Scientist: The target is an Imm32 family immunity protein from Stackebrandtia soli: MIVLAIRYIDLDGELGLDGTFSSFVALGQLLRRGSGDMDLATADDPYPYVGSLSRIIVRQSNRKIVMRVVDGKDFEACGNMDSLRQLARNVENFAASAYGKDHLHVDYYPDHFYLDEESVSLVVRVDPALE

The starting antibody Fv is: VH: QVQLVESGGGVVQPGRSLRLSCAASGFTIRYYEMHWVRQAPGKGLEWVAVMLISGEFTDYVDSVKGRFTISRDNSKNTLYLQMNRLRAEDTAVYYCARLEVELDIRIRPYRPTGLAVWGQGTTVTVSS VL: DIQMTQSPSSLSASVGDRVTITCRASQGINNYLGWYQQKPGKAPKRLIYAASKLQSGVPSRFSGSGSGTEFTLTISSVQPEDFVTYYCLQVYSDAATFGGGTKVEIK

Folding the sequences together gives this model.
């Protein structure tokens, strides 16, 4: 069962990415394939956020990853294969290592290993209670 | 206490098969990248194979592609290396090792740092 | 595949000497480089990770430097137990790669 959600207060701001370990493994597989999509869990009550996205899309480019929201509903990660692999490895290891209230920030900064400028920011959390 | 114990080595003839096991204790193998590394007598260390956390993704050194298969059984907390069509040059001590990661608090990616947890190795000898 | 060129393949030193070992990567690997010591008949032991961070329990005479493609392990004052073999390892790619090794021998 997919238990992976992206929720927002502001579509141009920081997005919350929450899921189970198994769902982050599935996300890692999608990122490493370099193309495709997966459905996100949506909920009637996105609290503490105001809305949720419907789908993750992964596409290839010749740049480091640009993460953005498309059409107000889809989250897109578009980048070169090496950058997508690095994001996948980071998310997988975080999901495997997370304890308690741990979270991972995926935020652009100059000379970022795998993100390019113009990316939206993510805060990644693992919810072990959903496993 | 974190521990890896390899087994299944032995003396076999060229062209035969052998399966190595790596039993893990003190941690859950599903949550780590796991590697096989070998060392031929009098030679350097050679990376052999990796099982990524996803389990769908594996990779191998070119000399063993198509002959060796890395796998794991999460219910037994054990990593395996199936070695088919063995050759004399596969003679080595085989180690399993766990990839370590750390959070770099200043730049915030989880970063692989290397292989800090090793087994003591199991010896495979391929001879006529 | 990322190739790791380690030099020298062997060297001779006296107790107390400063020893320097280098590794060059065929492409940039950031700081995803570790240094390992191996005594005969034993599994390798990690000394340095992230190019320059000292593993807990490793003596301070060991240090690492470098980033990108060029990396150095230094032993500031070689001790009798240090006359063993050293390897670098890149973990930037999923397929990790060792250098060829450096045997440090007593002069």
């Amino acid at each position: 069962m997919i238990v992976l959600a992206i929720r927002y207060i502001d579509l141009d701001g920081e997005l919350g990415l929450d899921g189970t370990f198994s769902s982050f493994v599935a996300l890692g597989q999608l990122l490493r394939r370099g193309s495709g999509d997966m459905d996100l869990a949506t909920a009637d009550d996105p609290y503490p956020y105001v809305g949720s996205l419907s789908r993750i899309i992964v596409r290839q480019s010749n740049r480091k990853i640009v993460m953005r929201v498309v059409d107000g509903k889809d989250f897109e990660a578009c980048g070169n294969m090496d950058s997508l692999r690095q994001l996948a490895r980071n998310v997988e290891n975080f999901a495997a290592s997370a304890y308690g209230k741990d979270h991972l920030h995926v935020d652009y900064y100059p000379d970022h290993f795998y993100l390019d400028e113009e990316s939206v920011s993510l805060v990644v959390r693992v919810d072990p209670a959903l496993e | 206490q974190v521990q890896l114990v390899e087994s299944g080595g032995g003396v076999v003839q060229p062209g035969r098969s052998l399966r190595l096991s790596c039993a893990a204790s003190g941690f859950t193998i599903r949550y780590y990248e796991m590697h096989w590394v070998r060392q031929a007598p009098g030679k350097g260390l050679e990376w052999v194979a990796v099982m990524l956390i996803s389990g769908e993704f594996t990779d191998y050194v070119d000399s063993v592609k198509g002959r060796f298969t890395i796998s794991r059984d999460n219910s037994k907390n054990t990593l395996y290396l199936q070695m088919n069509r063995l050759r004399a040059e596969d003679t080595a001590v085989y180690y399993c090792a766990r990839l370590e990661v750390e959070l770099d608090i200043r730049i915030r990616p989880y970063r692989p740092t290397g292989l800090a947890v090793w087994g003591q190795g199991t010896t495979v000898t391929v001879s006529s | 595949d990322i190739q790791m060129t380690q030099s020298p393949s062997s060297l001779s030193a006296s107790v107390g000497d400063r020893v320097t070992i280098t590794c060059r990567a065929s492409q940039g690997i950031n700081n995803y480089l570790g240094w390992y010591q191996q005594k005969p008949g034993k599994a390798p032991k990690r000394l340095i990770y992230a190019a320059s961070k000292l593993q807990s329990g490793v003596p301070s005479r060991f240090s690492g430097s470098g980033s990108g493609t060029e990396f150095t392990l230094t032993i500031s004052s070689v001790q009798p137990e240090d006359f063993v073999t050293y390897y670098c390892l890149q973990v930037y790619s999923d397929a990790a790669t060792f250098g060829g090794g450096t045997k440090v021998e007593i002069k």

Where do they meet?

Colleague: Mostly on target helices carrying Phe21, Asn90, Asn93 and a positive cluster of Arg32, Arg85 and Arg89. All structures and outcomes come from comparing computed models, not from measurement. Antibody residues are marked HC or LC for heavy or light chain, unmarked residues are the target's, and each chain is numbered sequentially.

Scientist: What happens with HC I53V and HC F57D?

Colleague: Computed binding goes down sharply. HC Ile53 rests against Phe21, Glu92 and Asn93, and HC Phe57 against Gln29 and Arg32. Shrinking both may remove support, but the variant cannot be placed reliably, so its contacts are unknown.

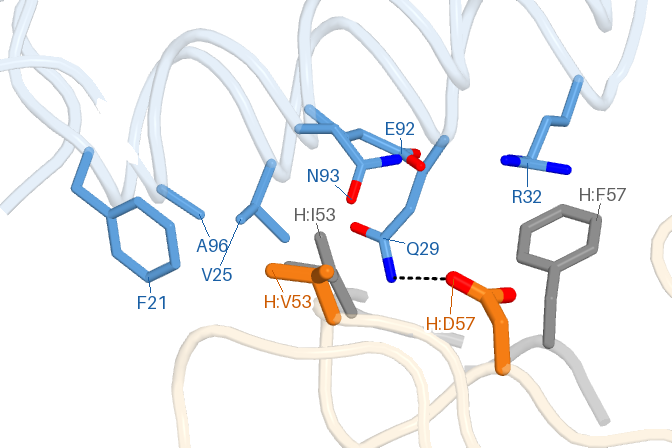
HC I53V and HC F57D near Phe21, Gln29 and Arg32, with old side chains gray, new ones orange and target residues blue. Only one of the repeated predictions is pictured each time, with dashes for its possible hydrogen bonds; the discussion ignores those that don't recur across predictions.

Scientist: And HC P109D with LC Y92Q?

Colleague: Predicted affinity is much higher, making this the best design so far. HC Pro109 only grazes Asn90, whereas aspartate hydrogen-bonds to Asn90 and Tyr114, and neighbouring HC Tyr110 gains a backbone bond to Asn93. These gains probably outweigh the loss of LC Tyr92's contacts with Asp82 and Gln86.

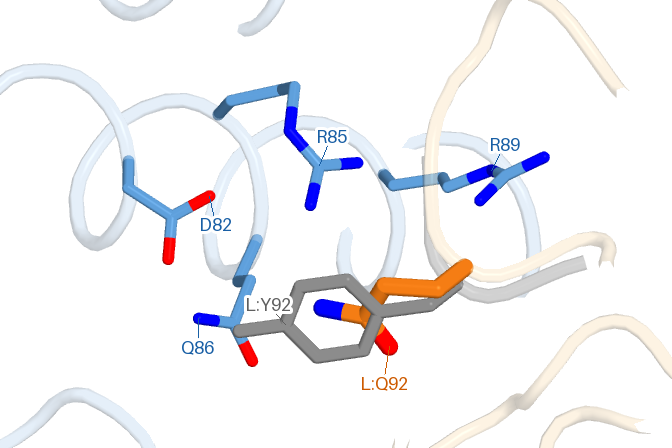
LC Y92Q beside Asp82, Arg85, Gln86 and Arg89.

Scientist: What about HC Y110L with LC Q92D?

Colleague: The pair is predicted to be harmless, with no clear gain, and is not kept. HC Leu110 gives up Ser97 and Leu104 but retains both backbone bonds and the packing against Asn93 and Phe94, which may be what matters most. LC Asp92 loses the backbone bond to Arg85, while HC Arg111 gains a hydrogen bond to Gln86.

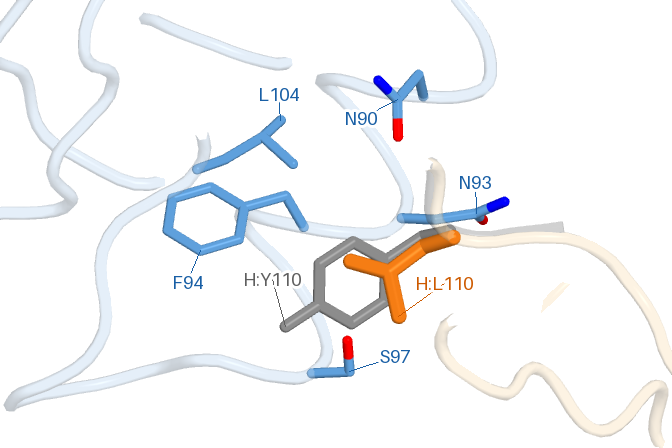
HC Y110L among Asn93, Phe94, Ser97 and Leu104.

Scientist: How do HC L99E and LC Q92Y fare?

Colleague: Computed binding is about level, so neither carries forward. HC Glu99 turns a marginal contact with Arg89 into a salt bridge, and LC Tyr92 regains Asp82. However, HC Glu33 now lies near the target's Glu92, and their repulsion may offset the gains.

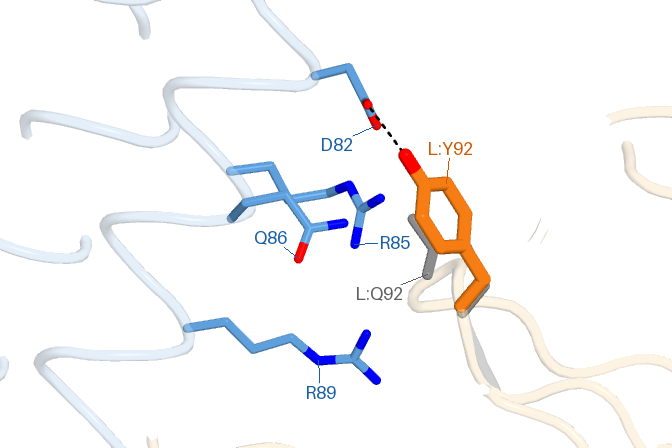
LC Q92Y with Asp82, Arg85 and Arg89.

Scientist: And HC S54F with HC V101I?

Colleague: That variant is expected to be a much weaker binder. HC Ser54 touches Gln29, while phenylalanine instead covers Phe21, Val25, Glu92 and Ala96. HC Arg30 and HC Ile53 both lose Phe21, suggesting that the ring displaces its neighbours. HC Ile101 meets Asn93 as valine does, though it could share the blame.

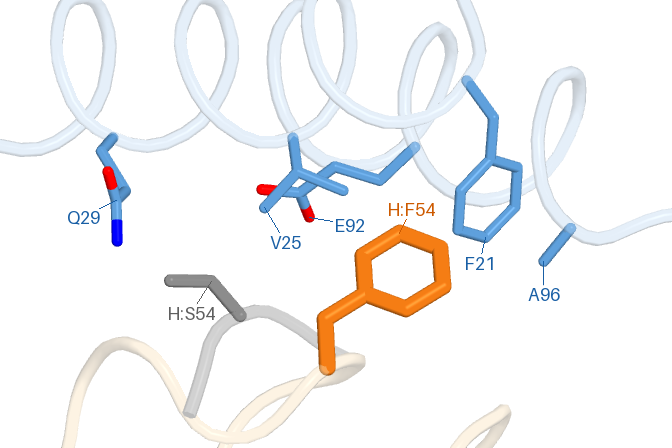
HC S54F near Phe21, Val25, Gln29 and Ala96.

Scientist: What do HC D109P and LC N30L do?

Colleague: Predicted affinity is far lower. Proline cannot make aspartate's hydrogen bonds to Asn90 and Tyr114, and HC Tyr110 loses its Asn93 backbone bond and Leu104 contact. LC Leu30 touches Phe113 just as asparagine does, so proline is the likelier cause.

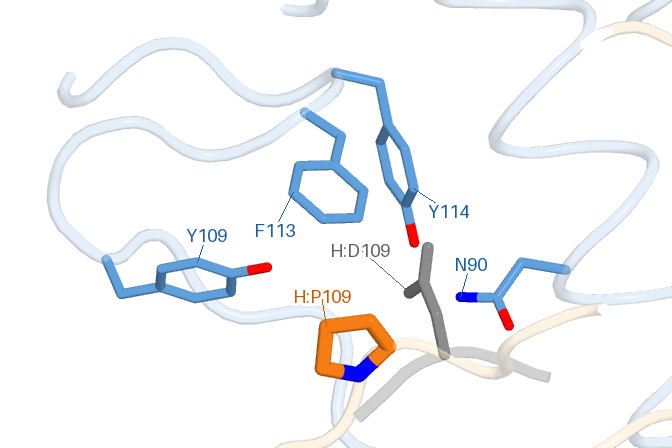
HC D109P beside Asn90, Phe113 and Tyr114.

Scientist: How about HC P112Q with LC N30I?

Colleague: Together they are predicted to be harmful. They preserve contact with Arg89 and Phe113 respectively, and HC Gln112 and LC Tyr32 gain hydrogen bonds to Gln86. But Arg85 loses its bonds to LC Gln92 and LC Asp94, and HC Tyr110 loses its backbone bond to Asn93. Proline's rigidity may help hold this arrangement.

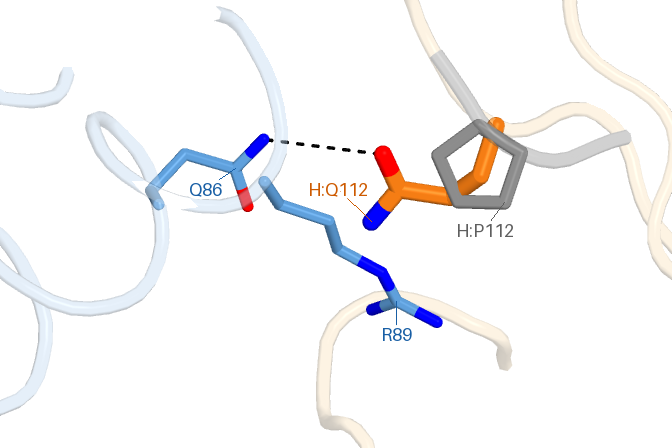
HC P112Q with Gln86 and Arg89.

Scientist: And LC N30L with LC Q92Y?

Colleague: Computed binding goes up, and both changes join the best design so far. LC Tyr92 keeps the backbone bonds to Arg85 and Arg89, hydrogen-bonds to Asp82 and lies against Asp82 and Gln86. LC Leu30 still meets Phe113, whose ring may prefer a nonpolar partner. Either change could contribute.

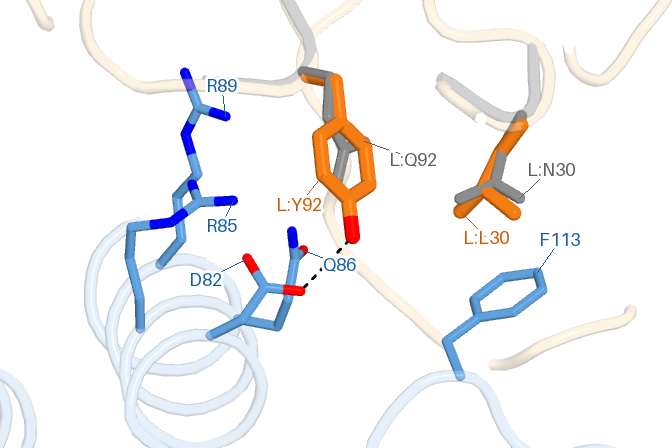
LC Q92Y and LC N30L near Asp82, Gln86 and Phe113.

Scientist: What comes of HC F57D, HC I107T, HC R111I and LC D94E?

Colleague: This is expected to be a stronger binder, and all four carry forward. LC Glu94 retains the salt bridges to Arg32, Arg85 and Arg89, and its longer side chain also lies along the latter two. LC Tyr92 gains a hydrogen bond to Gln86. HC Asp57 largely lets go of Gln29 and Arg32, HC Thr107 keeps Phe113 but loses the target's Tyr109, and HC Ile111 brushes Asn93 where arginine has no steady partner. The more negative overall charge may suit the arginine cluster, but no single change can take the credit.

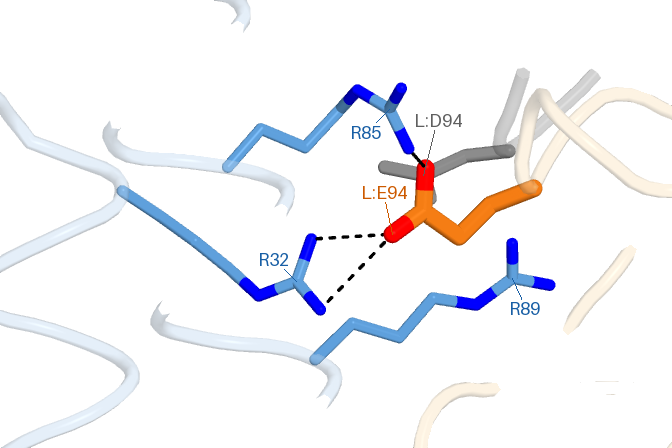
LC D94E among Arg32, Arg85 and Arg89.

Scientist: What about HC Y31D with HC S54Q?

Colleague: Computed binding drops steeply. HC Tyr31 covers Phe21 and Ala96, a nonpolar patch that aspartate scarcely reaches and probably suits poorly. HC Gln54 contacts Phe21 and Val25 instead of Gln29, while HC Arg30 loses Phe21 and HC Glu56 loses its hydrogen bond to Gln29.

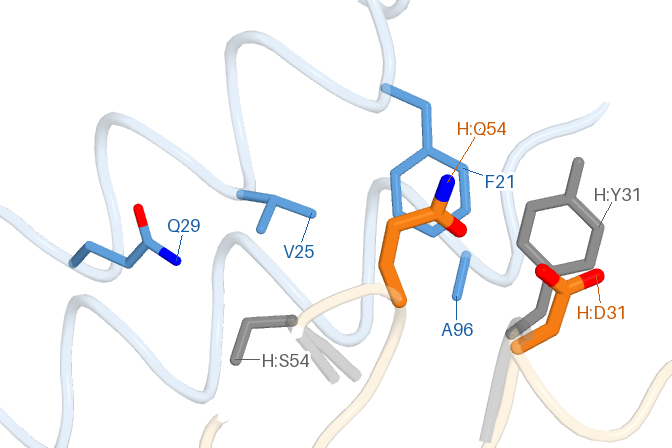
HC S54Q and HC Y31D near Phe21, Val25, Gln29 and Ala96.

Scientist: And HC D57F, HC T107I, HC D109P and HC I111F?

Colleague: The set is predicted to be very harmful. HC Phe57 recovers Gln29 and Arg32, and HC Phe111 reaches Phe113 and Tyr114. Yet HC Ile107 slips off Phe113, HC Pro109 again forfeits aspartate's hydrogen bonds, and HC Arg108 loses His105 and a salt bridge to the target's Asp107. Added aromatic contact apparently cannot replace that polar network.

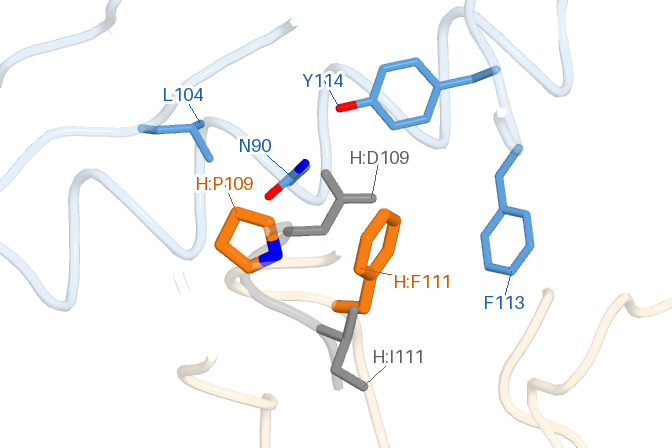
HC D109P and HC I111F with Asn90, Phe113 and Tyr114.

Scientist: How do HC L99I and LC Y92R compare?

Colleague: Predicted affinity is lower. HC Ile99 loses only a faint contact with Arg89. LC Arg92 still bonds to Gln86 and Arg89 but loses Asp82 and Arg85, and LC Glu94 also parts from Arg85. A positive charge may be unwelcome beside the target's arginines.

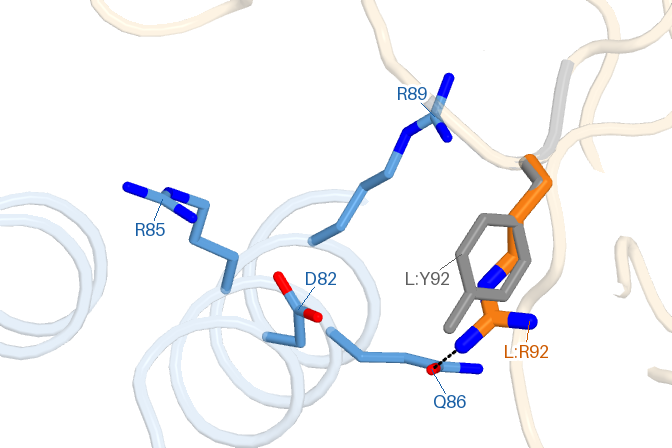
LC Y92R beside Asp82, Arg85, Gln86 and Arg89.

Scientist: And LC Y92R with LC E94D?

Colleague: This variant is expected to be a weaker binder. LC Arg92 keeps only the backbone bond to Arg89. The shorter LC Asp94 bridges Arg32 and Arg89 but loses glutamate's packing and its Arg85 bridge. Both variants with LC Arg92 release Arg85, which points toward that shared change.

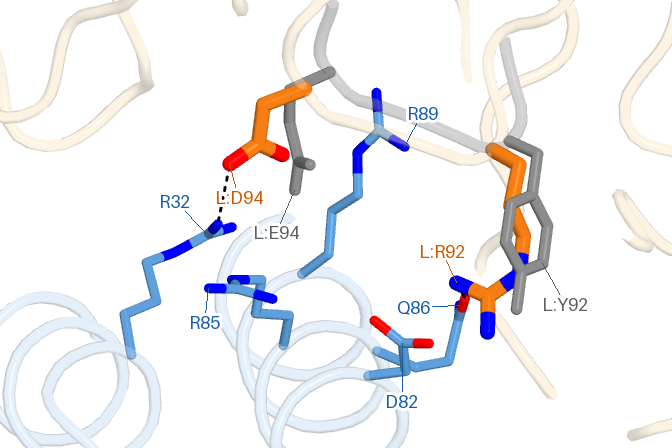
LC Y92R and LC E94D near Arg32, Asp82, Arg85 and Arg89.

Scientist: What about HC R30F, HC Y31P, HC S54T and HC D109E?

Colleague: Computed binding goes far down. HC Phe30 and HC Pro31 keep their predecessors' partners, but HC Thr54 trades Gln29 for Val25, and HC Ile53 loses Phe21. HC Glu109 still touches Asn90 and Tyr114 but hydrogen-bonds to His112 instead, perhaps because it is too long. The individual effects cannot be separated.

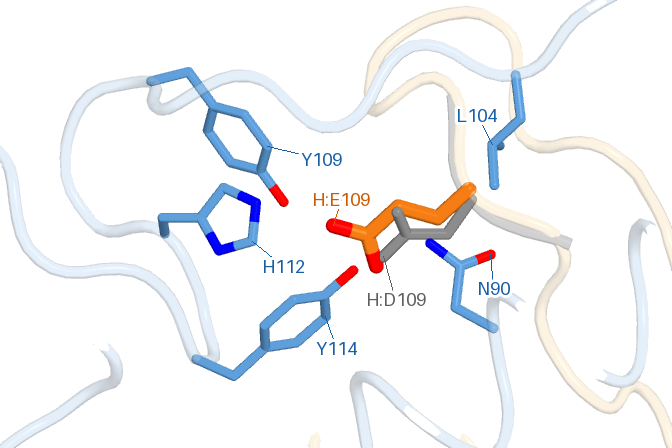
HC D109E with Asn90, His112 and Tyr114.

Scientist: Which design comes out best overall?

Colleague: The one carrying HC F57D, HC I107T, HC P109D, HC R111I, LC N30L and LC D94E, with LC Tyr92 restored. Its modelled interface is confident, and its predicted affinity is much higher than at the start: VH: QVQLVESGGGVVQPGRSLRLSCAASGFTIRYYEMHWVRQAPGKGLEWVAVMLISGEDTDYVDSVKGRFTISRDNSKNTLYLQMNRLRAEDTAVYYCARLEVELDIRTRDYIPTGLAVWGQGTTVTVSS VL: DIQMTQSPSSLSASVGDRVTITCRASQGILNYLGWYQQKPGKAPKRLIYAASKLQSGVPSRFSGSGSGTEFTLTISSVQPEDFVTYYCLQVYSEAATFGGGTKVEIK

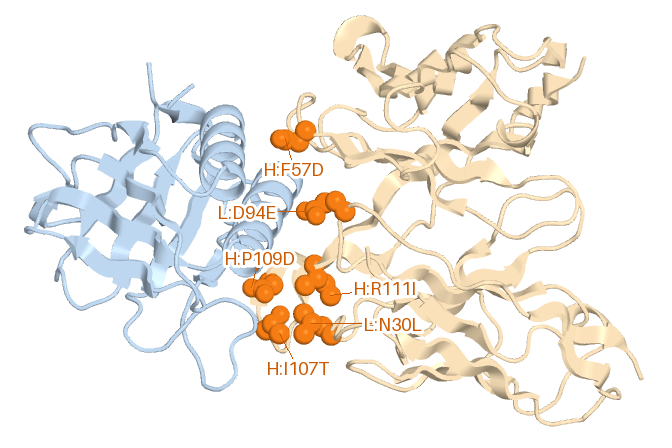
The whole final complex, with the target pale blue, the antibody pale orange and side chains that differ from the start as orange spheres.

Scientist: So what does this target want from a binder?

Colleague: The changes come in groups, so each preference is an inference. The predictions favor aspartate at HC 109, bonding to Asn90 and Tyr114, followed by tyrosine or leucine at HC 110 against Asn93 and Phe94. They favor an acid at LC 94 for the arginine cluster, possibly glutamate over aspartate, and tyrosine at LC 92 for Asp82 and Gln86. Around Phe21, they favor the nonpolar surfaces of HC Tyr31 and HC Ile53, with a small serine at HC 54.

They argue against enlarging HC 54, placing proline or glutamate at HC 109, putting arginine at LC 92 and, more tentatively, replacing HC Pro112. New contacts seem to be poor compensation when they disturb the hold on Phe21, Arg85 or Asn90.